# Side-chain requirements of a minibinder against a DUF6455 domain-containing protein

The target was a DUF6455 domain-containing protein, modelled with this sequence: MCEARTLNRHAALVSRMAETLGLDLTQATREGRLSADAWRDAVLACTGCADPGDCMIWLADRHEAGAEAPPDYCRNAGLMAELARVATQEVSDGTAG

Its binding site was largely helical and mixed nonpolar side chains with several arginines. The starting design was a 94-residue minibinder that faced the site with its second and third helices: SERKKLRKATIKFLKKIKEAMKKVKTIKEFEEAMEKALDPLDDHDDKELEKVIFDGFLELSHLFIAGETPDSPIMKKAFNEFANKLEEIIKRLN

Predicted starting complex, target first:
């Protein structure tokens, strides 16, 4: 069962990374921008991380201040960038309501 | 036997996650609860059980991300299906 524990820990890292980047995964999921398959793929990609130990330190260092981009080794950098692009557009359109 | 040990560990896992689902509200709380619930299974390797746990975890975590809680009908259905698959494994390990 060590693979199940690894999966759970990397799901937590994906969630923490999104939070640190200021991304709303709940909104993305409800809007269909993070499908069940995309979530599965993101978690599995994270289990292939070159440096999960550095990732944990990186996230801890930025807990309060956040960040604009993930570290260079993050296998989910593309996903995070896509989610960030849409979120920025929503902030720009926030006056439409 | 190893079969009986695995059955006991799976029962403990199911009990722990059932209890956790009464309390957890967020993906973070669910992940923390899953971390603890997996403790009885650490010394066991069973590919069928591992697949059931993988699939269930990914489905439930996605629902928590979507903002569902254990009180919602969608989460209740998904968890009941997960629990039923675990109970089937427990019966086969008898």
């Amino acid at each position: 069962m060590c693979e199940a524990r690894t999966l759970n820990r990397h799901a937590a890292l994906v969630s923490r990374m999104a939070e640190t980047l200021g991304l709303d995964l709940t909104q993305a999921t409800r809007e269909g921008r993070l499908s069940a398959d995309a979530w599965r793929d993101a978690v599995l990609a994270c289990t292939g991380c070159a440096d999960p130990g550095d990732c944990m330190i990186w996230l801890a260092d930025r807990h309060e201040a956040g960040a604009e981009a993930p570290p260079d080794y993050c296998r989910n950098a593309g996903l995070m960038a896509e989610l960030a692009r849409v979120a920025t557009q929503e902030v720009s359109d926030g006056t439409a309501g | 036997s190893e079969r009986k040990k695995l059955r006991k560990a799976t029962i403990k896992f199911l009990k722990k996650i059932k209890e956790a689902m009464k309390k957890v509200k967020t993906i973070k709380e669910f992940e923390e609860a899953m971390e603890k619930a997996l403790d009885p299974l650490d010394d066991h390797d069973d590919k069928e059980l591992e697949k059931v746990i993988f699939d269930g975890f990914l489905e439930l975590s996605h629902l928590f991300i979507a903002g569902e809680t254990p009180d919602s009908p969608i989460m209740k259905k998904a968890f009941n299906e997960f629990a039923n698959k675990l109970e089937e494994i427990i019966k086969r390990l008898n």

All structures and binding effects were predicted by computation, and none was measured. Each trial made one change to the binder and was compared with the baseline, the best design up to that point.

## Contacts along both helices

The first trial, H62Y, replaced a helix 3 histidine that lay against target T29, S35, A36 and W39 and hydrogen-bonded to the backbone of L34, S35 and A36. The predicted effect on binding was neutral, and histidine was retained. Tyrosine preserved the packing but only the bond to L34, suggesting that the ring mattered more than the full set of hydrogen bonds.

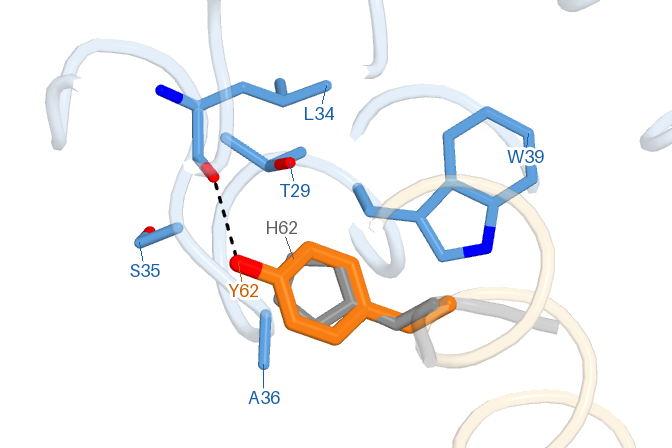
H62Y, with the old side chain in gray, the new one in orange, and target T29, L34, S35, A36 and W39 in blue. Here and below, any dashes link polar atoms that lie close in one sampled model; the description keeps to bonds found in a majority of the models.

M34I altered a helix 2 residue that touched target N8. The predicted affinity roughly equalled that of the baseline, which stayed in place. Isoleucine still reached N8, so either side chain apparently served, although nearby contacts shifted.

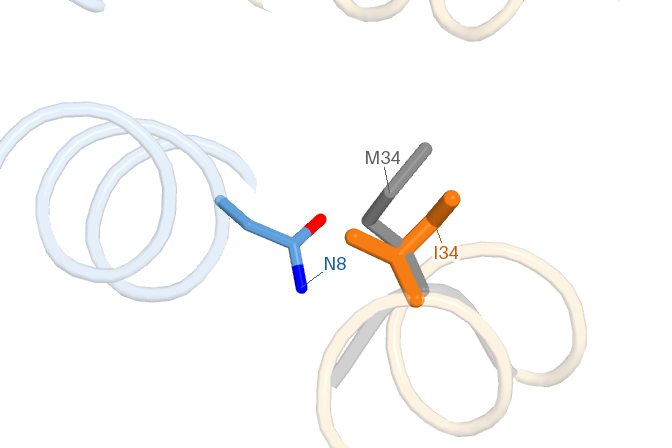
M34I beside target N8.

F54I exchanged a helix 3 ring that rested on target E3, A4 and L7. The computed outcome for target engagement was an improvement, and the variant became the baseline. Isoleucine met the same residues, while binder E50 gained hydrogen bonds to the backbone of target C2 and A4, and binder F57 and L58 lost contact with target L7. The smaller side chain may have let the target's amino terminus settle more comfortably.

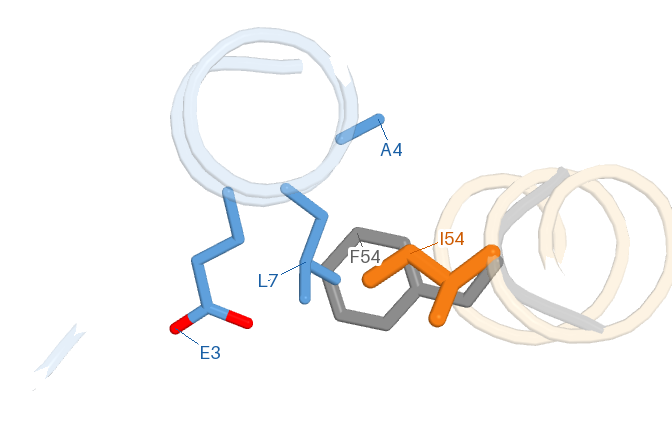
F54I against target E3, A4 and L7.

## The edges near target S15 and T29

I27D introduced a negative charge on helix 2, where isoleucine contacted target W39. Its modelled effect on binding was neutral, and it was not kept. Aspartate left W39 and only grazed target S15, implying that the original contact contributed little.

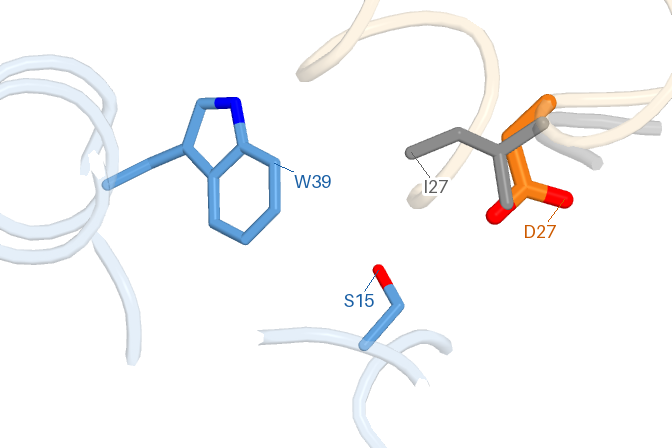
I27D near target S15 and W39.

I27K put a positive charge in place of the same contact with target W39. The expected affinity was about that of the baseline, so I27 remained. Lysine reached W39 and hydrogen-bonded to target S15 and the A11 backbone, but binder E31 lost contacts with A11 and A12, perhaps offsetting the gain.

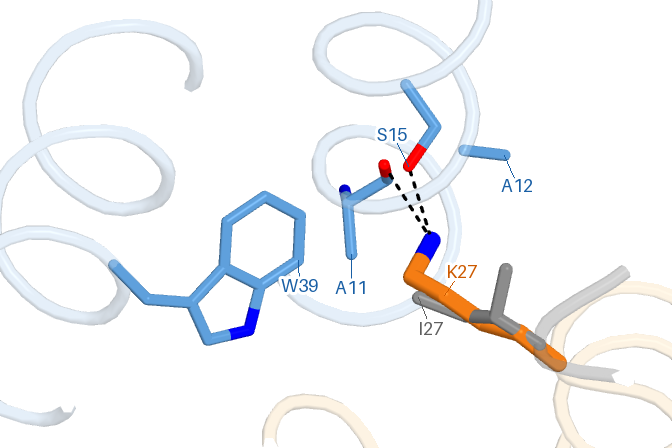
I27K with target A11, A12, S15 and W39.

A66L enlarged a helix 3 alanine that touched target T29 and hydrogen-bonded through its backbone to target R30. The predicted outcome was a loss of engagement, and the change was dropped. Leucine kept both interactions and added packing against R30, so the contacts did not explain the loss; crowding was one possibility.

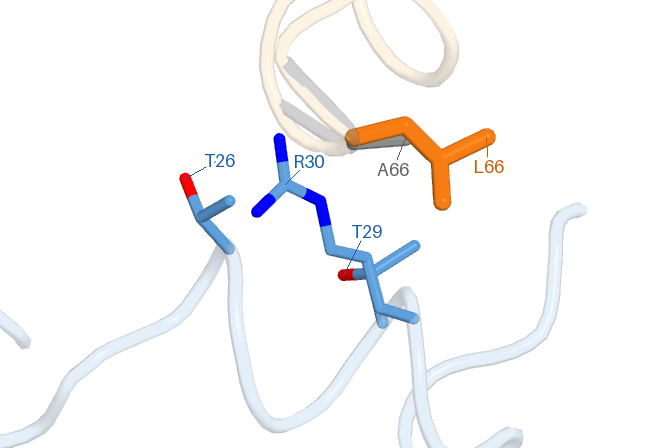
A66L beside target T26, T29 and R30.

A66S made a smaller, polar substitution for the alanine facing target T29 and R30. The computed effect on binding was neutral, and alanine stayed. Serine still touched T29 but lacked the backbone bond to R30, which therefore seemed dispensable.

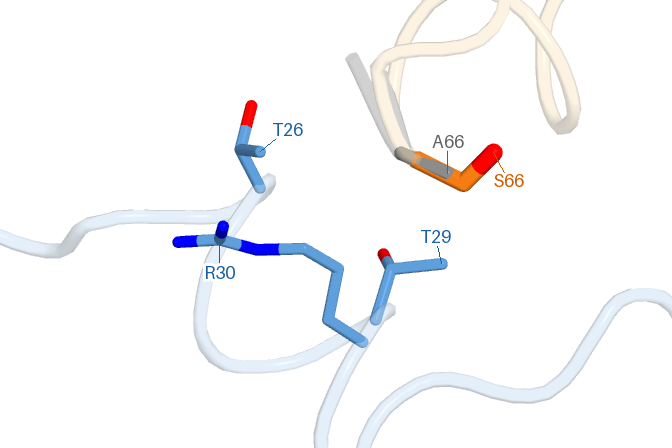
A66S beside target T26, T29 and R30.

## The surface around target W39

E31F replaced a helix 2 glutamate that lay against target N8, A11 and A12, with hydrogen bonds to N8 and the A12 backbone. The predicted affinity exceeded that of the baseline, and F31 was carried forward alongside I54. Phenylalanine kept the backbone bond to N8 and covered A11, A12 and W39, while binder F57 regained target L7. An aromatic ring probably suited this nonpolar patch better than a carboxylate, which is costly to remove from water.

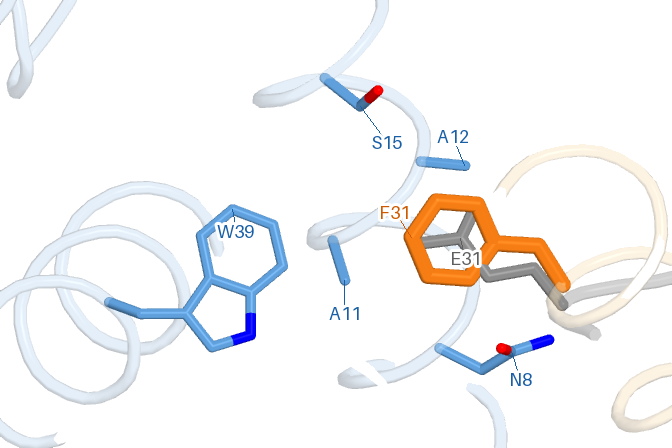
E31F among target N8, A11, A12, S15 and W39.

H62Y was then tried on the new baseline, where histidine still contacted target T29, L34, S35, A36 and W39. Modelled engagement was essentially unchanged, and H62 remained. Tyrosine kept the packing and this time bonded to the backbone of both L34 and A36, again suggesting that either ring fitted.

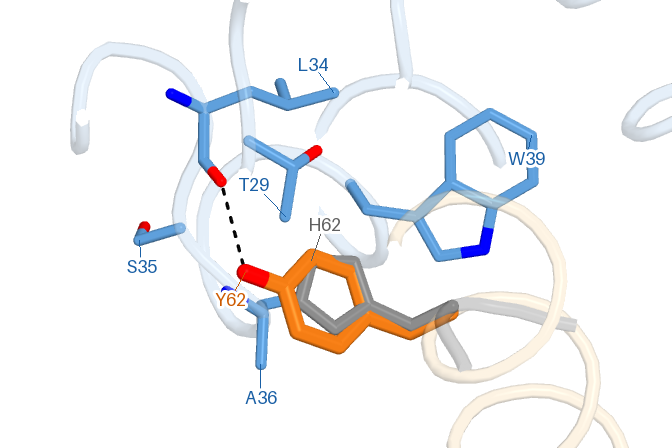
H62Y with target T29, L34, S35, A36 and W39.

L58Q placed an amide on helix 3, where leucine had rested against target R40 and V43. The predicted effect was unfavorable for binding, so leucine was kept. Glutamine touched target L7 and R40 but left V43, and the salt bridge from binder D55 to R40 disappeared. Leucine may both cover the valine and help position the arginine.

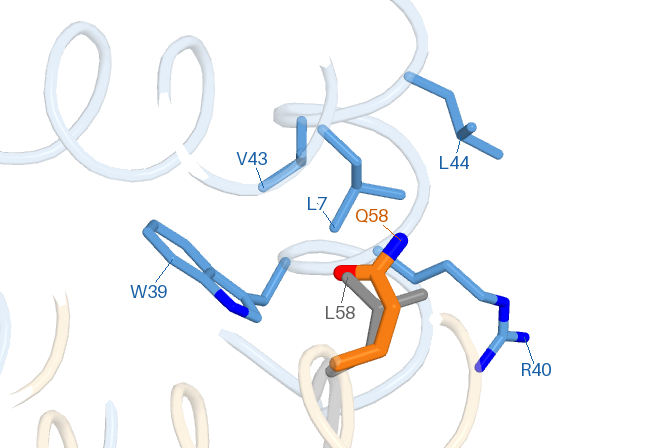
L58Q near target L7, W39, R40, V43 and L44.

A66I substituted a β-branched residue for the alanine that met target T29 and R30. The computed affinity fell far below that of the baseline, and the change was discarded. Isoleucine touched T29 without bonding to R30, and binder H62 lost its bond to the target S35 backbone. Because serine had given up the R30 bond harmlessly, bulk close to the helix was the likelier cause.

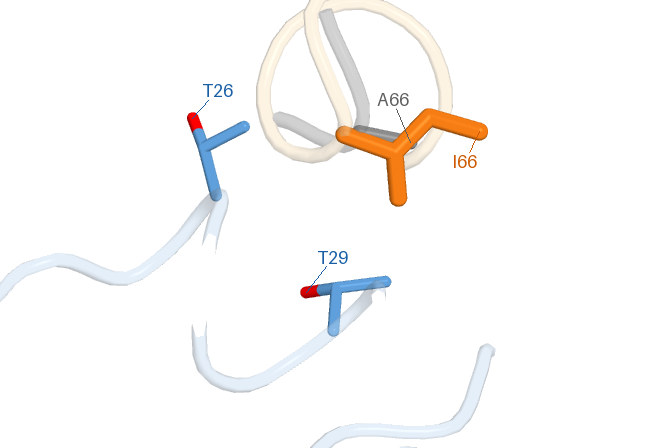
A66I beside target T26 and T29.

## The target's amino terminus

D39H removed a helix 2 carboxylate that formed a salt bridge with target R5. No appreciable change in engagement was predicted, and the baseline stood. Histidine made only marginal contact with R5, whose charge was presumably still met by binder E35 and D42.

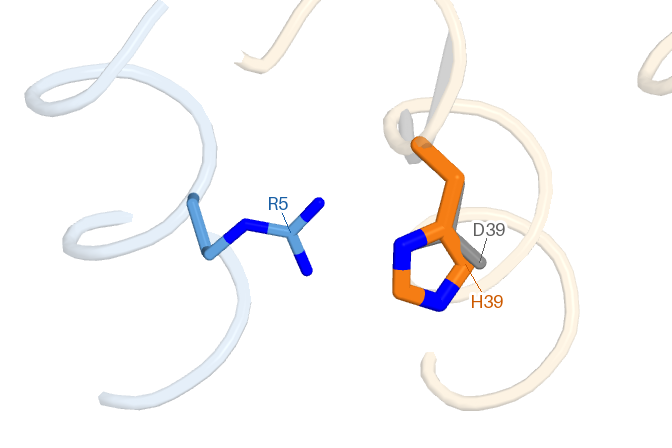
D39H near target R5.

D42E lengthened another helix 2 partner of target R5. The modelled effect on binding was neutral, and it was not adopted. Glutamate preserved the salt bridge, probably because the flexible arginine could accommodate either length.

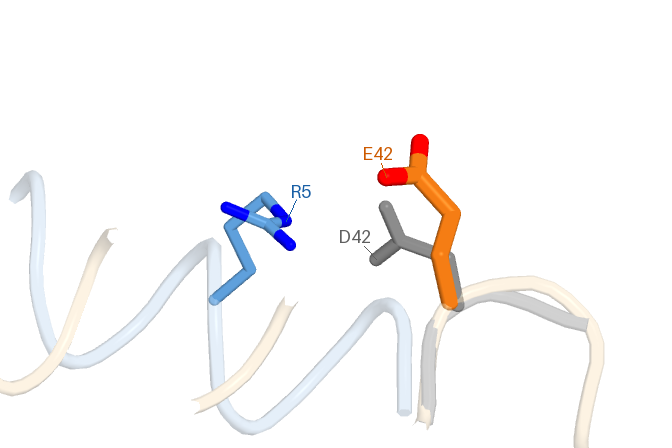
D42E near target R5.

I54K brought a positive charge to the helix 3 position that contacted target E3, A4 and L7. Its predicted affinity approximately matched the baseline's, so isoleucine stayed. Lysine retained the packing and added a salt bridge to E3, while binder E50 lost its bond to target C2. Its aliphatic stem apparently served as isoleucine did, without the breadth of the original ring.

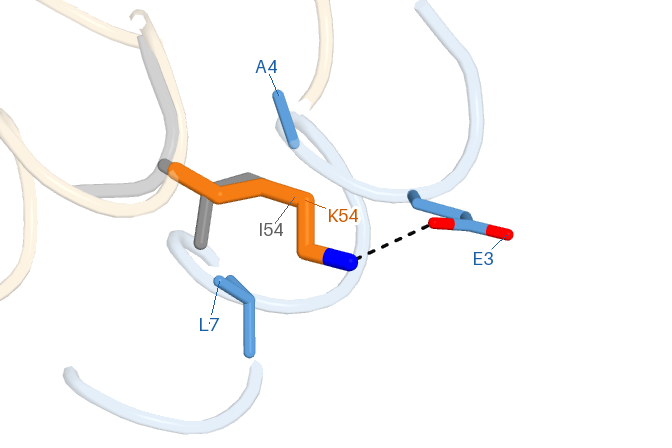
I54K against target E3, A4 and L7.

E50M replaced a helix 3 glutamate that touched target M1 and E3 and bonded to the backbone of C2, E3 and A4, while sitting near the like charge of E3. Computed engagement remained about the same, and E50 was retained. Methionine contacted only C2; relief of repulsion may have balanced the lost hydrogen bonds.

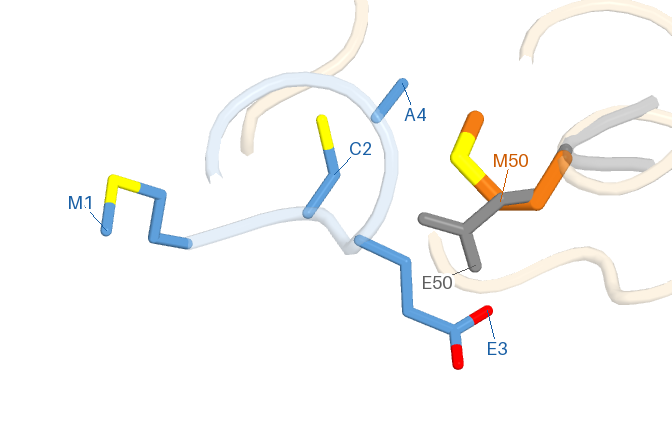
E50M with target M1, C2, E3 and A4.

L41Q put a polar side chain where a helix 2 leucine touched target M1. The expected effect on binding was neutral, leaving the baseline unchanged. Glutamine made no persistent target contact, and other helix 2 contacts rearranged, suggesting that this leucine was peripheral.

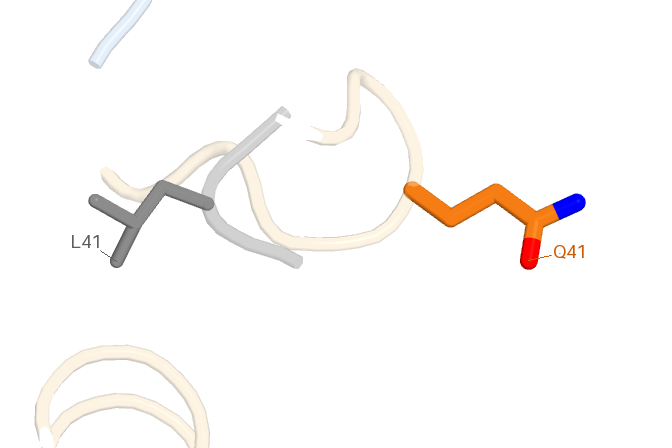
L41Q, with the old binder laid onto the new pose and no target residue close enough to be drawn.

## The region around target N8 and R9

E35I replaced a helix 2 glutamate that lay against target R5 and R9, formed salt bridges with both, and bonded to R5 through its backbone. The predicted affinity trailed that of the baseline by a wide margin, and the change was rejected. The variant could not be placed reliably on the target, so its contacts were unknown. Removing the charge that paired with both arginines was a plausible cause.

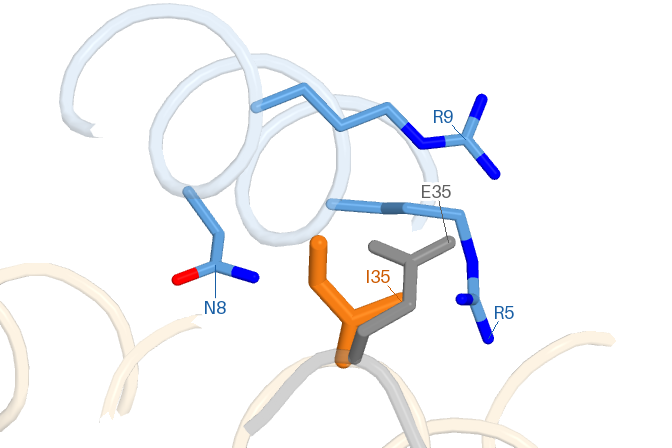
E35I laid onto the earlier design's pose, with target R5, N8 and R9.

S61F enlarged a helix 3 serine that touched and hydrogen-bonded to target W39. The modelled outcome was a loss of engagement, and serine was kept. Phenylalanine reached target N8, A11 and W39 but forfeited the hydrogen bond, and binder M34, F57 and H62 each lost a contact. Despite some new packing elsewhere, the ring probably crowded its neighbors.

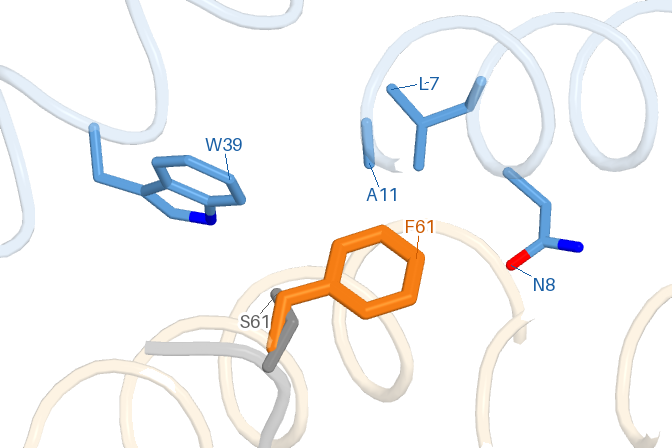
S61F among target L7, N8, A11 and W39.

E35D shortened the acidic side chain that bridged target R5 and R9. The predicted effect on binding was neutral, and glutamate remained. Aspartate lost the packing but kept both salt bridges and the backbone bond, supporting the inference that charge mattered more than length here.

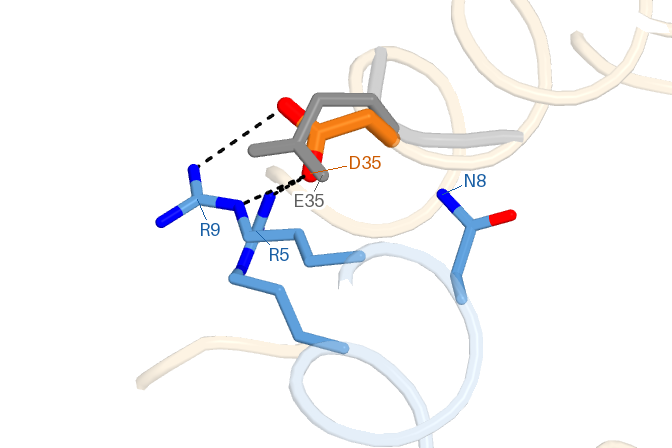
E35D with target R5, N8 and R9.

## The interface as a whole

The best design combined F54I and E31F, and its modelled interface was a confident one. It was predicted to bind far better than the starting design and had this sequence: SERKKLRKATIKFLKKIKEAMKKVKTIKEFFEAMEKALDPLDDHDDKELEKVIIDGFLELSHLFIAGETPDSPIMKKAFNEFANKLEEIIKRLN

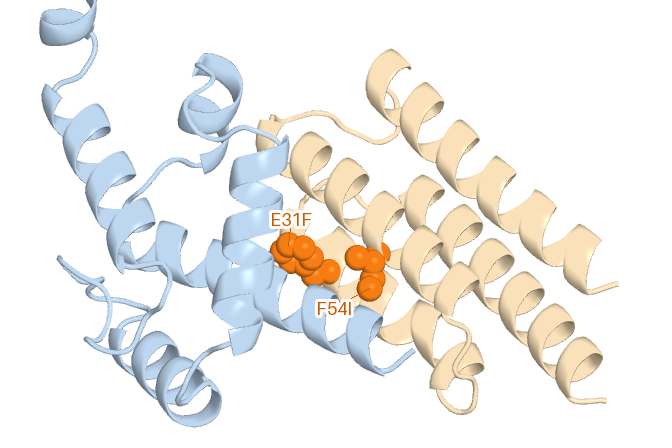
The final complex, with the target in pale blue, the binder in pale orange, and the side chains changed by E31F and F54I as orange spheres.

The predictions favored a binder that matched the target's nonpolar patches without overfilling them. This meant phenylalanine at binder position 31 against target A11, A12 and W39, leucine at 58 against target R40 and V43, and isoleucine or lysine rather than phenylalanine at 54. They also favored an acid of either length at 35, facing target R5 and R9, and small residues at 61 and 66: serine at the former, alanine or serine at the latter.

Binder position 62 accepted histidine or tyrosine, and positions 27, 34, 39, 41, 42 and 50 tolerated the individual changes tried. The changes to avoid, according to the predictions, were a nonpolar replacement for the acid at 35, added bulk at 61 or 66, and a polar amide at 58.